# Side-chain mutations in a minibinder against Peptidase M15

The starting design was a 76-residue minibinder with three helices, modelled against Peptidase M15 with its second helix supplying most of the interface. All structures and binding outcomes described here were computed, and none was measured in an assay.

Target sequence: MFQPNPNQFKLEELMPPDVIKRRGANAAYIINPLVMVTLQQLRNKFGPIIVNSPSKGMTQRSLRTLQFFINQEQPKGGNYRERALELYASSDSMHKYGGAMDLTFQHYTPQAVRAYIQQNPNEFPFIHFLETDISWFHFDVRNQPDLTVWSPTRGVVTVIKQKPIEWNKLVQHL

Starting design: MSELEELKRRAKELLPKVVEYDIMKAAEVLFLLMLIQAKKKAENGDDDDEDIDFDWLEEFGKNVLARAEKIVEANQ

Structure prediction before any mutation:
Amino acid sequence: MFQPNPNQFKLEELMPPDVIKRRGANAAYIINPLVMVTLQQLRNKFGPIIVNSPSKGMTQRSLRTLQFFINQEQPKGGNYRERALELYASSDSMHKYGGAMDLTFQHYTPQAVRAYIQQNPNEFPFIHFLETDISWFHFDVRNQPDLTVWSPTRGVVTVIKQKPIEWNKLVQHL
Amino acid sequence: MSELEELKRRAKELLPKVVEYDIMKAAEVLFLLMLIQAKKKAENGDDDDEDIDFDWLEEFGKNVLARAEKIVEANQ
Repeated sequence: MFQPNPNQFKLEELMPPDVIKRRGANAAYIINPLVMVTLQQLRNKFGPIIVNSPSKGMTQRSLRTLQFFINQEQPKGGNYRERALELYASSDSMHKYGGAMDLTFQHYTPQAVRAYIQQNPNEFPFIHFLETDISWFHFDVRNQPDLTVWSPTRGVVTVIKQKPIEWNKLVQHL
Repeated sequence: MSELEELKRRAKELLPKVVEYDIMKAAEVLFLLMLIQAKKKAENGDDDDEDIDFDWLEEFGKNVLARAEKIVEANQ
């Protein structure tokens, strides 16, 4: 079987079914390369990662499409498709642009991983945003110089200075 | 020199050049280096993960590096 995703993450683990149907193997190129590097760094450090689980209906943890909002609005009834379109159009989430992932680790809690990254922000130089006070691990690669730690209930918790990217250190052991 | 070692050599040569002009392409070159390492670890039995398809990795690497070379050439 041809595997269109380049590494340890199968295409359906990273992309929603509607995008795979439209783009085939090329769906993987929608994901920001900085997200893919970061995902590989996280896997190398913390072991196996779970992003999407399509058999359990979890398909929108990486790229967020209109289907995410349809799924959210459909149980509320009414004109849910039009409402979903409006929500999608107004969203500025990095998930919409392939710049974020929600995931869990097989061997570590999200809390432990967040704590490590906050203590070692230059080891993950493309992570510029972490959500805390949630039961999963969210990161994104938004275009800013430092690492923001943000809570849905508390707002910005802290901002951690990051050094300029040391590309030669990133390749040193490759 | 294996095909993977040649891709690795080209990637390491190009990365510091392309990063001056296109950080997204630099990230793709870095990702290629990480995939080559993962492929070698799987071949050596150092990792239980799925082995990366060699023909896919070679084609991906050649395409990434060809575009990185064009970016560097266009900005010299």

On binder helix 2, A27, L30, F31 and M34 covered the target helix bearing P33, L34, M36 and V37, with L30 also reaching target F126, W167 and L170. Binder L15, V19, I23 and A26 gathered around target W167. Binder K12 and Q37 hydrogen-bonded to the backbone of target L174 and H173, respectively. Binder I52 and W56 met the target's N-terminal loop, and binder D49 formed a salt bridge with target R43.

Each variant was compared with its parent, the best design up to that point.

## 1. E50F

E50F was predicted to leave binding essentially unchanged. In the binder's loop, E50 had only grazed target K10, whereas the phenylalanine lay against target P6, N7 and Q8. Binder D47 also gained a salt bridge with target R43. The added contacts brought no clear benefit, and the starting design remained the parent.

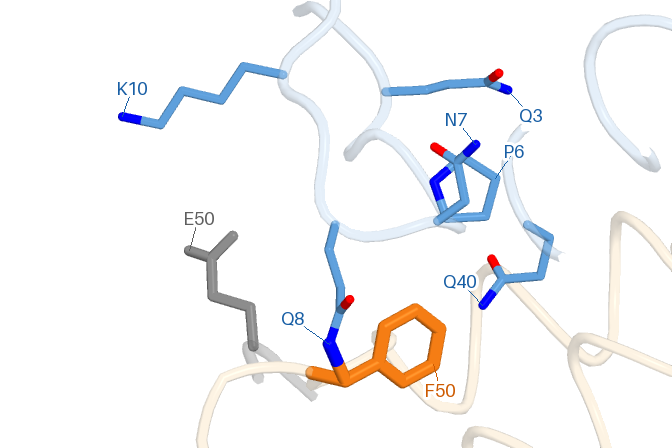
E50F near target P6, N7, Q8 and K10, with the old side chain in gray, the new one in orange and target residues in blue. Here and below, any dashes link polar atoms that lie close in one sampled model; a bond that most other predictions lack is treated as absent in the text.

## 2. L15M + L30I

Predicted binding with L15M + L30I was about the same as the parent's. On helix 1, methionine kept the contact with target W167 and extended to V171. On helix 2, isoleucine retained target V37, W167 and L170 but lost F126. Both mutations preserved hydrophobic character, which may explain why the pair was tolerated. Neither was kept.

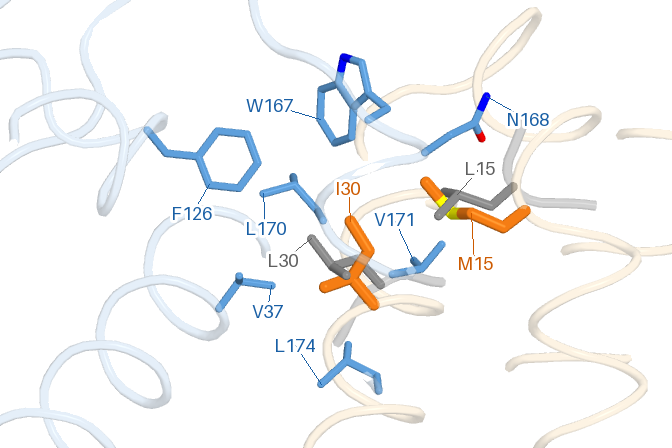
L15M and L30I among target V37, F126, W167, L170 and V171.

## 3. Q37R

Q37R made no appreciable difference to predicted binding and was not retained. Like the glutamine on binder helix 2, arginine hydrogen-bonded to the backbone of target H173 and rested against L174. Both side chains are long hydrogen-bond donors, so they probably served the same role.

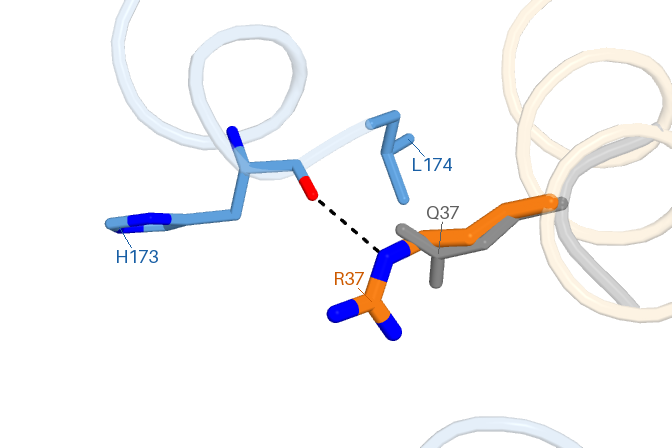
Q37R beside target H173 and L174.

## 4. I23T + F60Y

The I23T + F60Y variant was predicted to bind about as well as the parent, which stayed in place. The smaller, more polar threonine on helix 2 still touched target W167, perhaps because it shares isoleucine's branched shape. Position 60 on helix 3 made no persistent target contact with either ring.

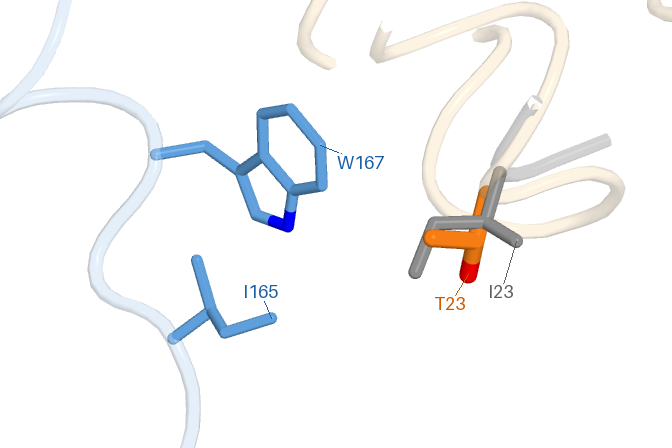
I23T beside target I165 and W167.

## 5. L15F + F31Y

L15F + F31Y was predicted to strengthen binding. Binder L15 had contacted target W167, and the larger phenylalanine spanned both W167 and V171. On helix 2, Y31 kept the old contacts with target M36 and V37, added F2 and P4, and hydrogen-bonded to the backbone of N5. Binder A26 and L30 lost contact with target W167.

Tyrosine plausibly suited this site because its ring could cover nonpolar surface while its hydroxyl engaged the target's N-terminal loop. The two mutations came together, however, so neither could be credited alone. This variant became the parent.

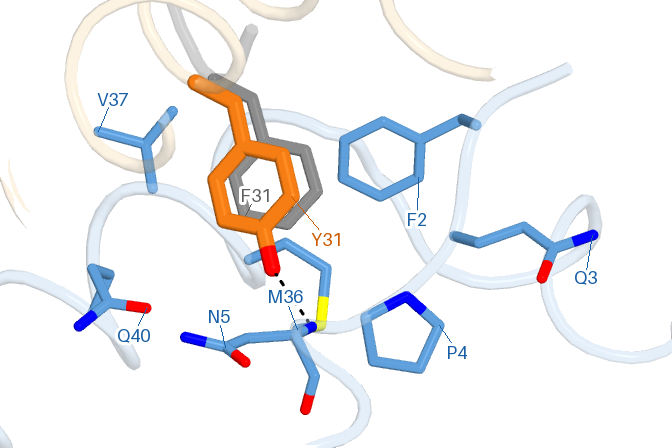
F31Y among target F2, P4, N5, M36 and V37.

## 6. P16V + L30K

P16V + L30K was predicted to weaken binding sharply and was discarded. The variant could not be placed reliably on the target, so its contacts were unknown. In the parent, P16 on helix 1 only brushed target N168, while L30 sat against target V37, F126 and L170. A charge in that hydrophobic patch was the likelier cause, although this pair did not isolate it.

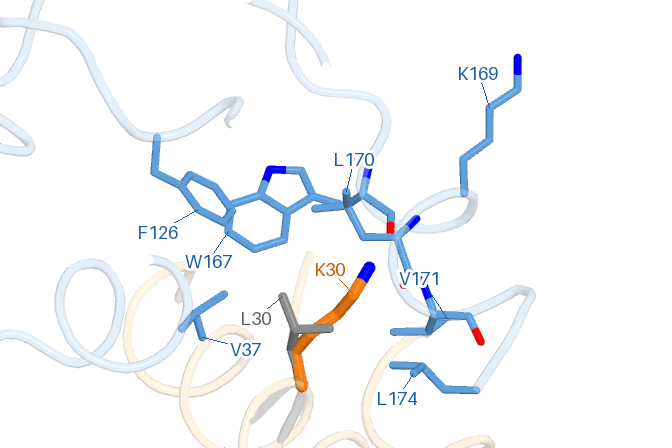
L30K near target V37, F126 and L170, with the variant overlaid on the parent's pose.

## 7. D51K

Predicted binding was largely unaffected by D51K, and the parent was kept. This binder loop residue hydrogen-bonded to target N7 through its own backbone both before and after the mutation. A main-chain bond needs no particular side chain, which probably explains why the charge reversal was tolerated.

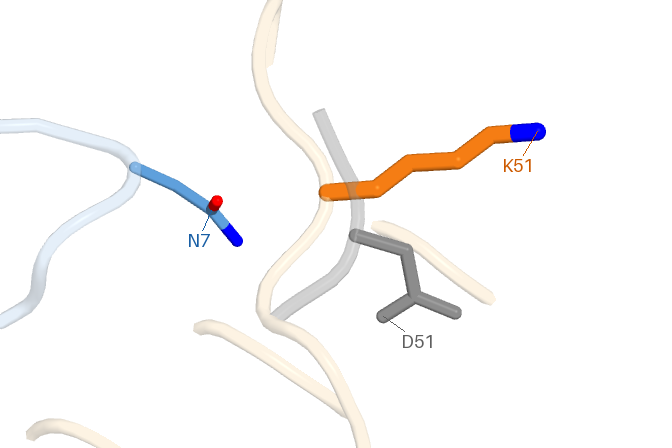
D51K beside target N7.

## 8. E28L

E28L was predicted neither to strengthen nor to weaken binding noticeably. On helix 2, leucine kept the glutamate's contacts with target F2 and P33 and added M36. These nonpolar neighbours should suit leucine, but contacts shifted elsewhere, with binder A27 losing target L34 and binder Y31 losing target F2. Gains and losses may have cancelled, and the mutation was not kept.

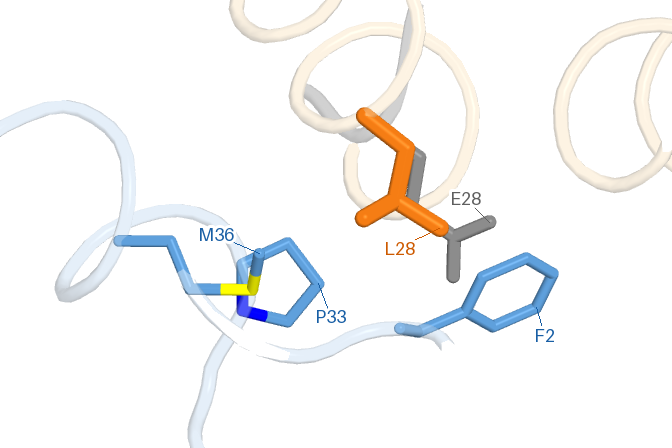
E28L among target F2, P33 and M36.

## 9. L30E + I52T

A large loss of binding was predicted for L30E + I52T, which was rejected. No dependable bound arrangement emerged. Glutamate replaced the leucine facing target V37, F126 and L170, and threonine replaced a loop isoleucine that had touched target N5. Burying a carboxylate among nonpolar side chains is costly and could account for the result, although I52T may have contributed.

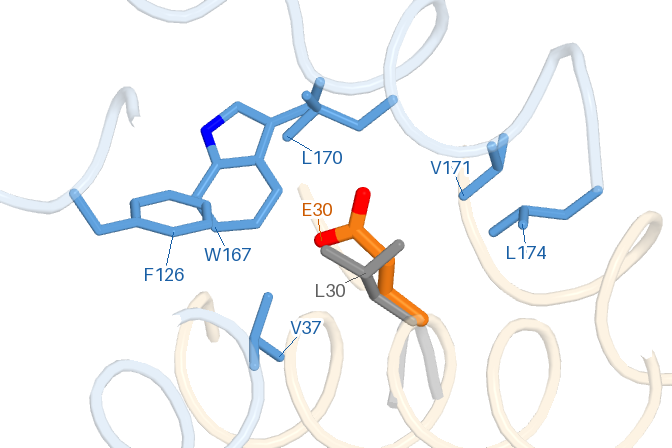
L30E near target V37, F126 and L170, with the variant superimposed on the parent's pose.

## 10. E28L + E50F

Together, E28L + E50F were predicted to weaken binding greatly, and the parent was unchanged. The modelled complex was too uncertain to assign contacts. In the parent, binder E28 touched target F2 and P33, while binder E50 lay against target N7 with a backbone hydrogen bond to it. E28L had been neutral in this parent and E50F in the starting design, and the known contacts did not explain their combined effect.

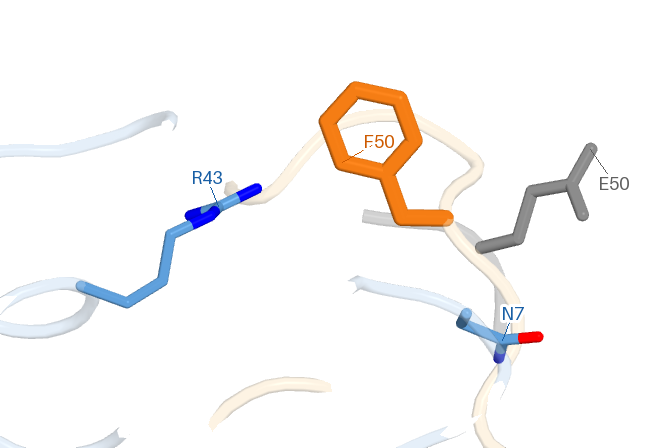
E50F near target N7 and R43, with the variant overlaid on the parent's pose.

## 11. P16E + E28D

P16E + E28D was predicted to weaken binding and was not carried forward. Binder E16, like the proline, barely reached target N168, and the shorter D28 still met target F2 and P33. Binder Y31 gained a contact with target Q40. The contacts offered no explanation for the decline, and neither mutation could be singled out.

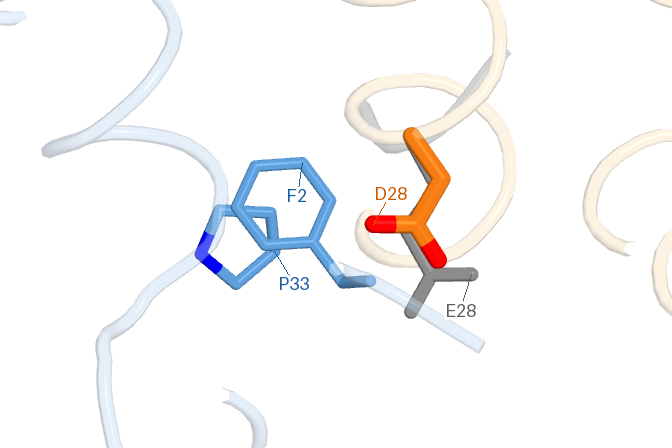
E28D beside target F2 and P33.

## 12. W56Q

With W56Q, predicted binding stayed close to that of the parent, which was retained. Glutamine on helix 3 preserved the tryptophan's contact with target P6, although binder E28 lost target F2 and binder F60 lost target Q3. A large aromatic ring appeared unnecessary at this position in this parent.

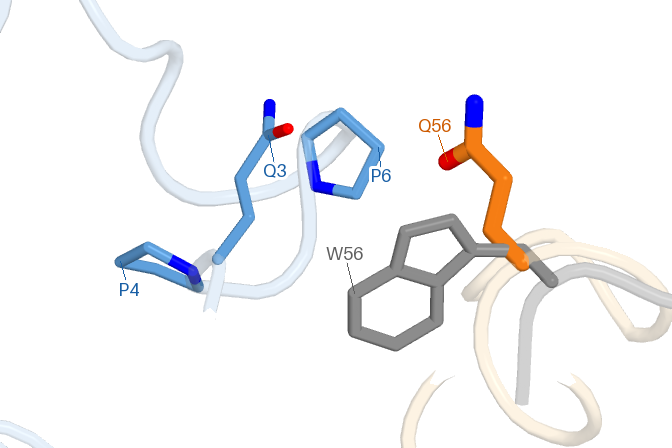
W56Q beside target Q3, P4 and P6.

## 13. L30D + L35I

L30D + L35I was predicted to weaken binding severely and was dropped. Its position on the target could not be modelled with confidence. On helix 2, L35 had touched target N5, and isoleucine was a conservative replacement. Aspartate put a short, charged side chain where L30 had met target V37, F126 and L170, making it the more probable cause.

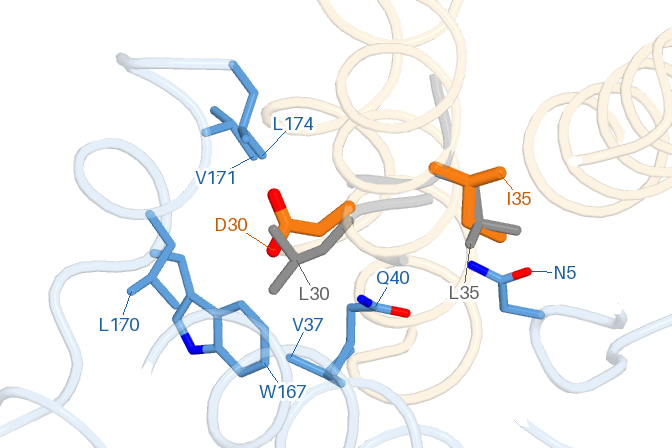
L30D and L35I near target N5, V37, Q40 and L170, with the variant placed in the parent's pose.

## 14. F15H + Y31F

Weaker binding was predicted for F15H + Y31F, so the parent stood. Binder H15 still touched target W167 and V171, but with a smaller, more polar ring. Binder F31 kept target F2, M36 and V37 and added Q40, while losing P4 and the hydrogen bond to the N5 backbone. The result was consistent with a useful tyrosine hydroxyl, a preference for a hydrophobic residue at position 15, or both.

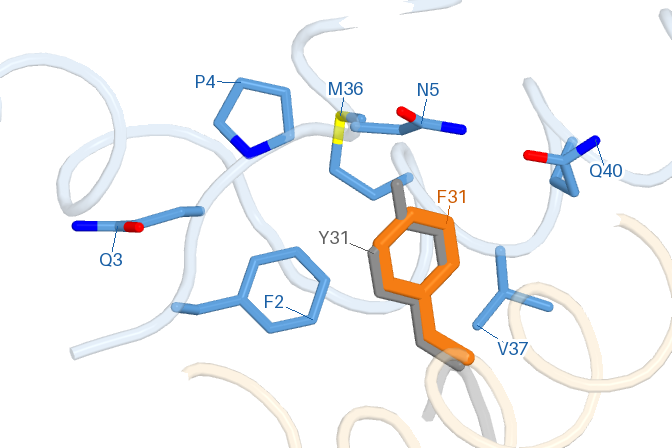
Y31F among target F2, P4, N5, M36, V37 and Q40.

## 15. L30K

L30K alone was predicted to weaken binding drastically and was rejected. No reliable complex was obtained. This variant isolated position 30, showing that lysine was sufficient for the loss seen with P16V + L30K. Given the tolerance of isoleucine and the losses in variants carrying glutamate or aspartate, the patch formed by target V37, F126 and L170 appeared to exclude charge of either sign.

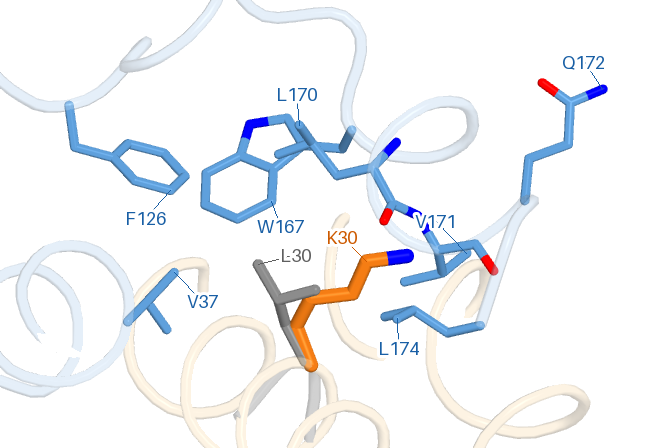
L30K near target V37, F126 and L170, with the variant superimposed on the parent's pose.

## 16. E50F

E50F, applied alone to the L15F + F31Y parent, was predicted to strengthen binding. Binder E50 had contacted target N7, whereas F50 lay against target Q8 and R43, where a ring could cover the flat polar groups and aliphatic stems. The binder loop's contacts also rearranged: D47 replaced D49 as the salt-bridge partner of target R43, D49 met target P48, and the D51 backbone hydrogen-bonded to target N5.

The same mutation had been neutral in the starting design, where the ring did not reach target R43, and part of a large loss alongside E28L. Its benefit therefore seemed to depend on the surrounding sequence. This variant became the parent.

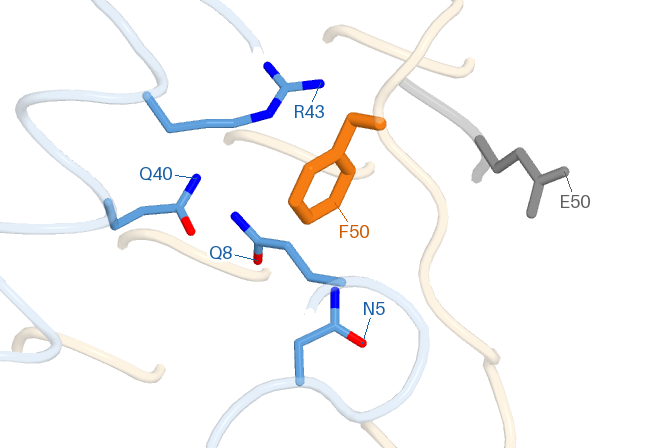
E50F near target N5, Q8, Q40 and R43, with the previous binder overlaid on the variant's pose.

## 17. K8L + L35R

K8L + L35R was predicted to weaken binding substantially and was not kept. On helix 1, K8 had grazed target L174, and leucine made no lasting contact. On helix 2, L35 had only brushed target N5 and Q40, while arginine hydrogen-bonded to Q40 and the N7 backbone. However, binder E28 and Y31 both lost target F2, and Y31 lost its bond to the target N5 backbone. Arginine may have disturbed the target's N-terminal loop, though an effect of K8L could not be excluded.

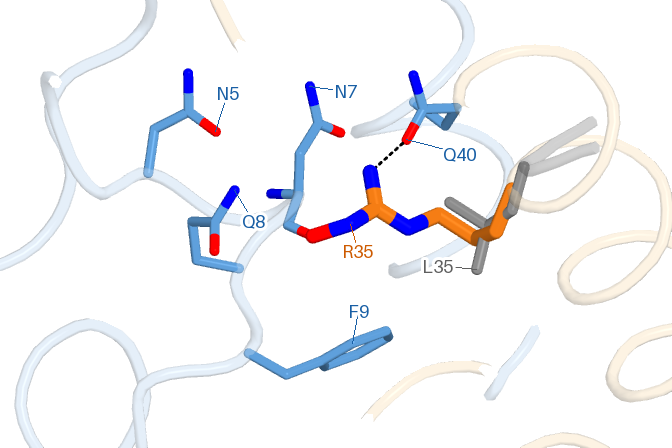
L35R among target N5, N7, Q8, F9 and Q40.

## Final design and target preferences

The best design was variant 16, carrying L15F + F31Y + E50F. It was predicted to bind far more strongly than the starting design, with a confidently modelled interface.

Final design: MSELEELKRRAKELFPKVVEYDIMKAAEVLYLLMLIQAKKKAENGDDDDFDIDFDWLEEFGKNVLARAEKIVEANQ

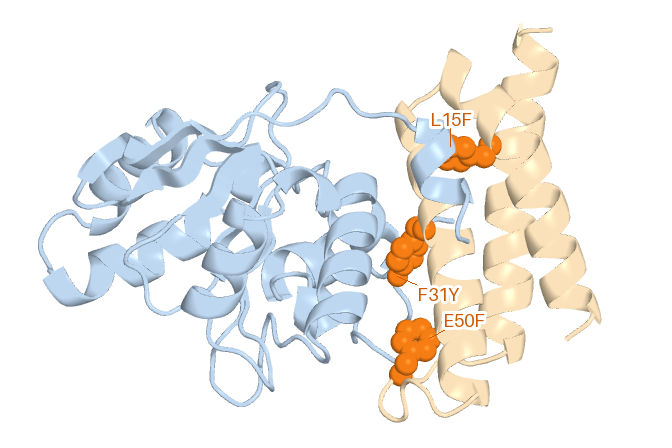
The final complex, with the target in pale blue, the binder in pale orange and the side chains that differ from the start as orange spheres.

The predictions favored a hydrophobic core on binder helix 2, with leucine, or similarly isoleucine, at position 30 facing target V37 and L170. Binder A27, L33 and M34 extended that surface but were not varied. Phenylalanine at position 15, against target W167 and V171, was favored together with tyrosine at position 31, which linked target M36 and V37 to the N5 backbone. With that pair present, phenylalanine at position 50 was favored against target Q8 and R43. Binder positions 23, 37, 51 and 56 tolerated the replacements tried.

The predictions argued most clearly against charge at binder position 30. They also disfavored the pairs E28L + E50F, P16E + E28D, F15H + Y31F and K8L + L35R. The last two both lost the hydrogen bond from binder Y31 to target N5, suggesting that it is worth preserving even when a mutation offers new contacts nearby.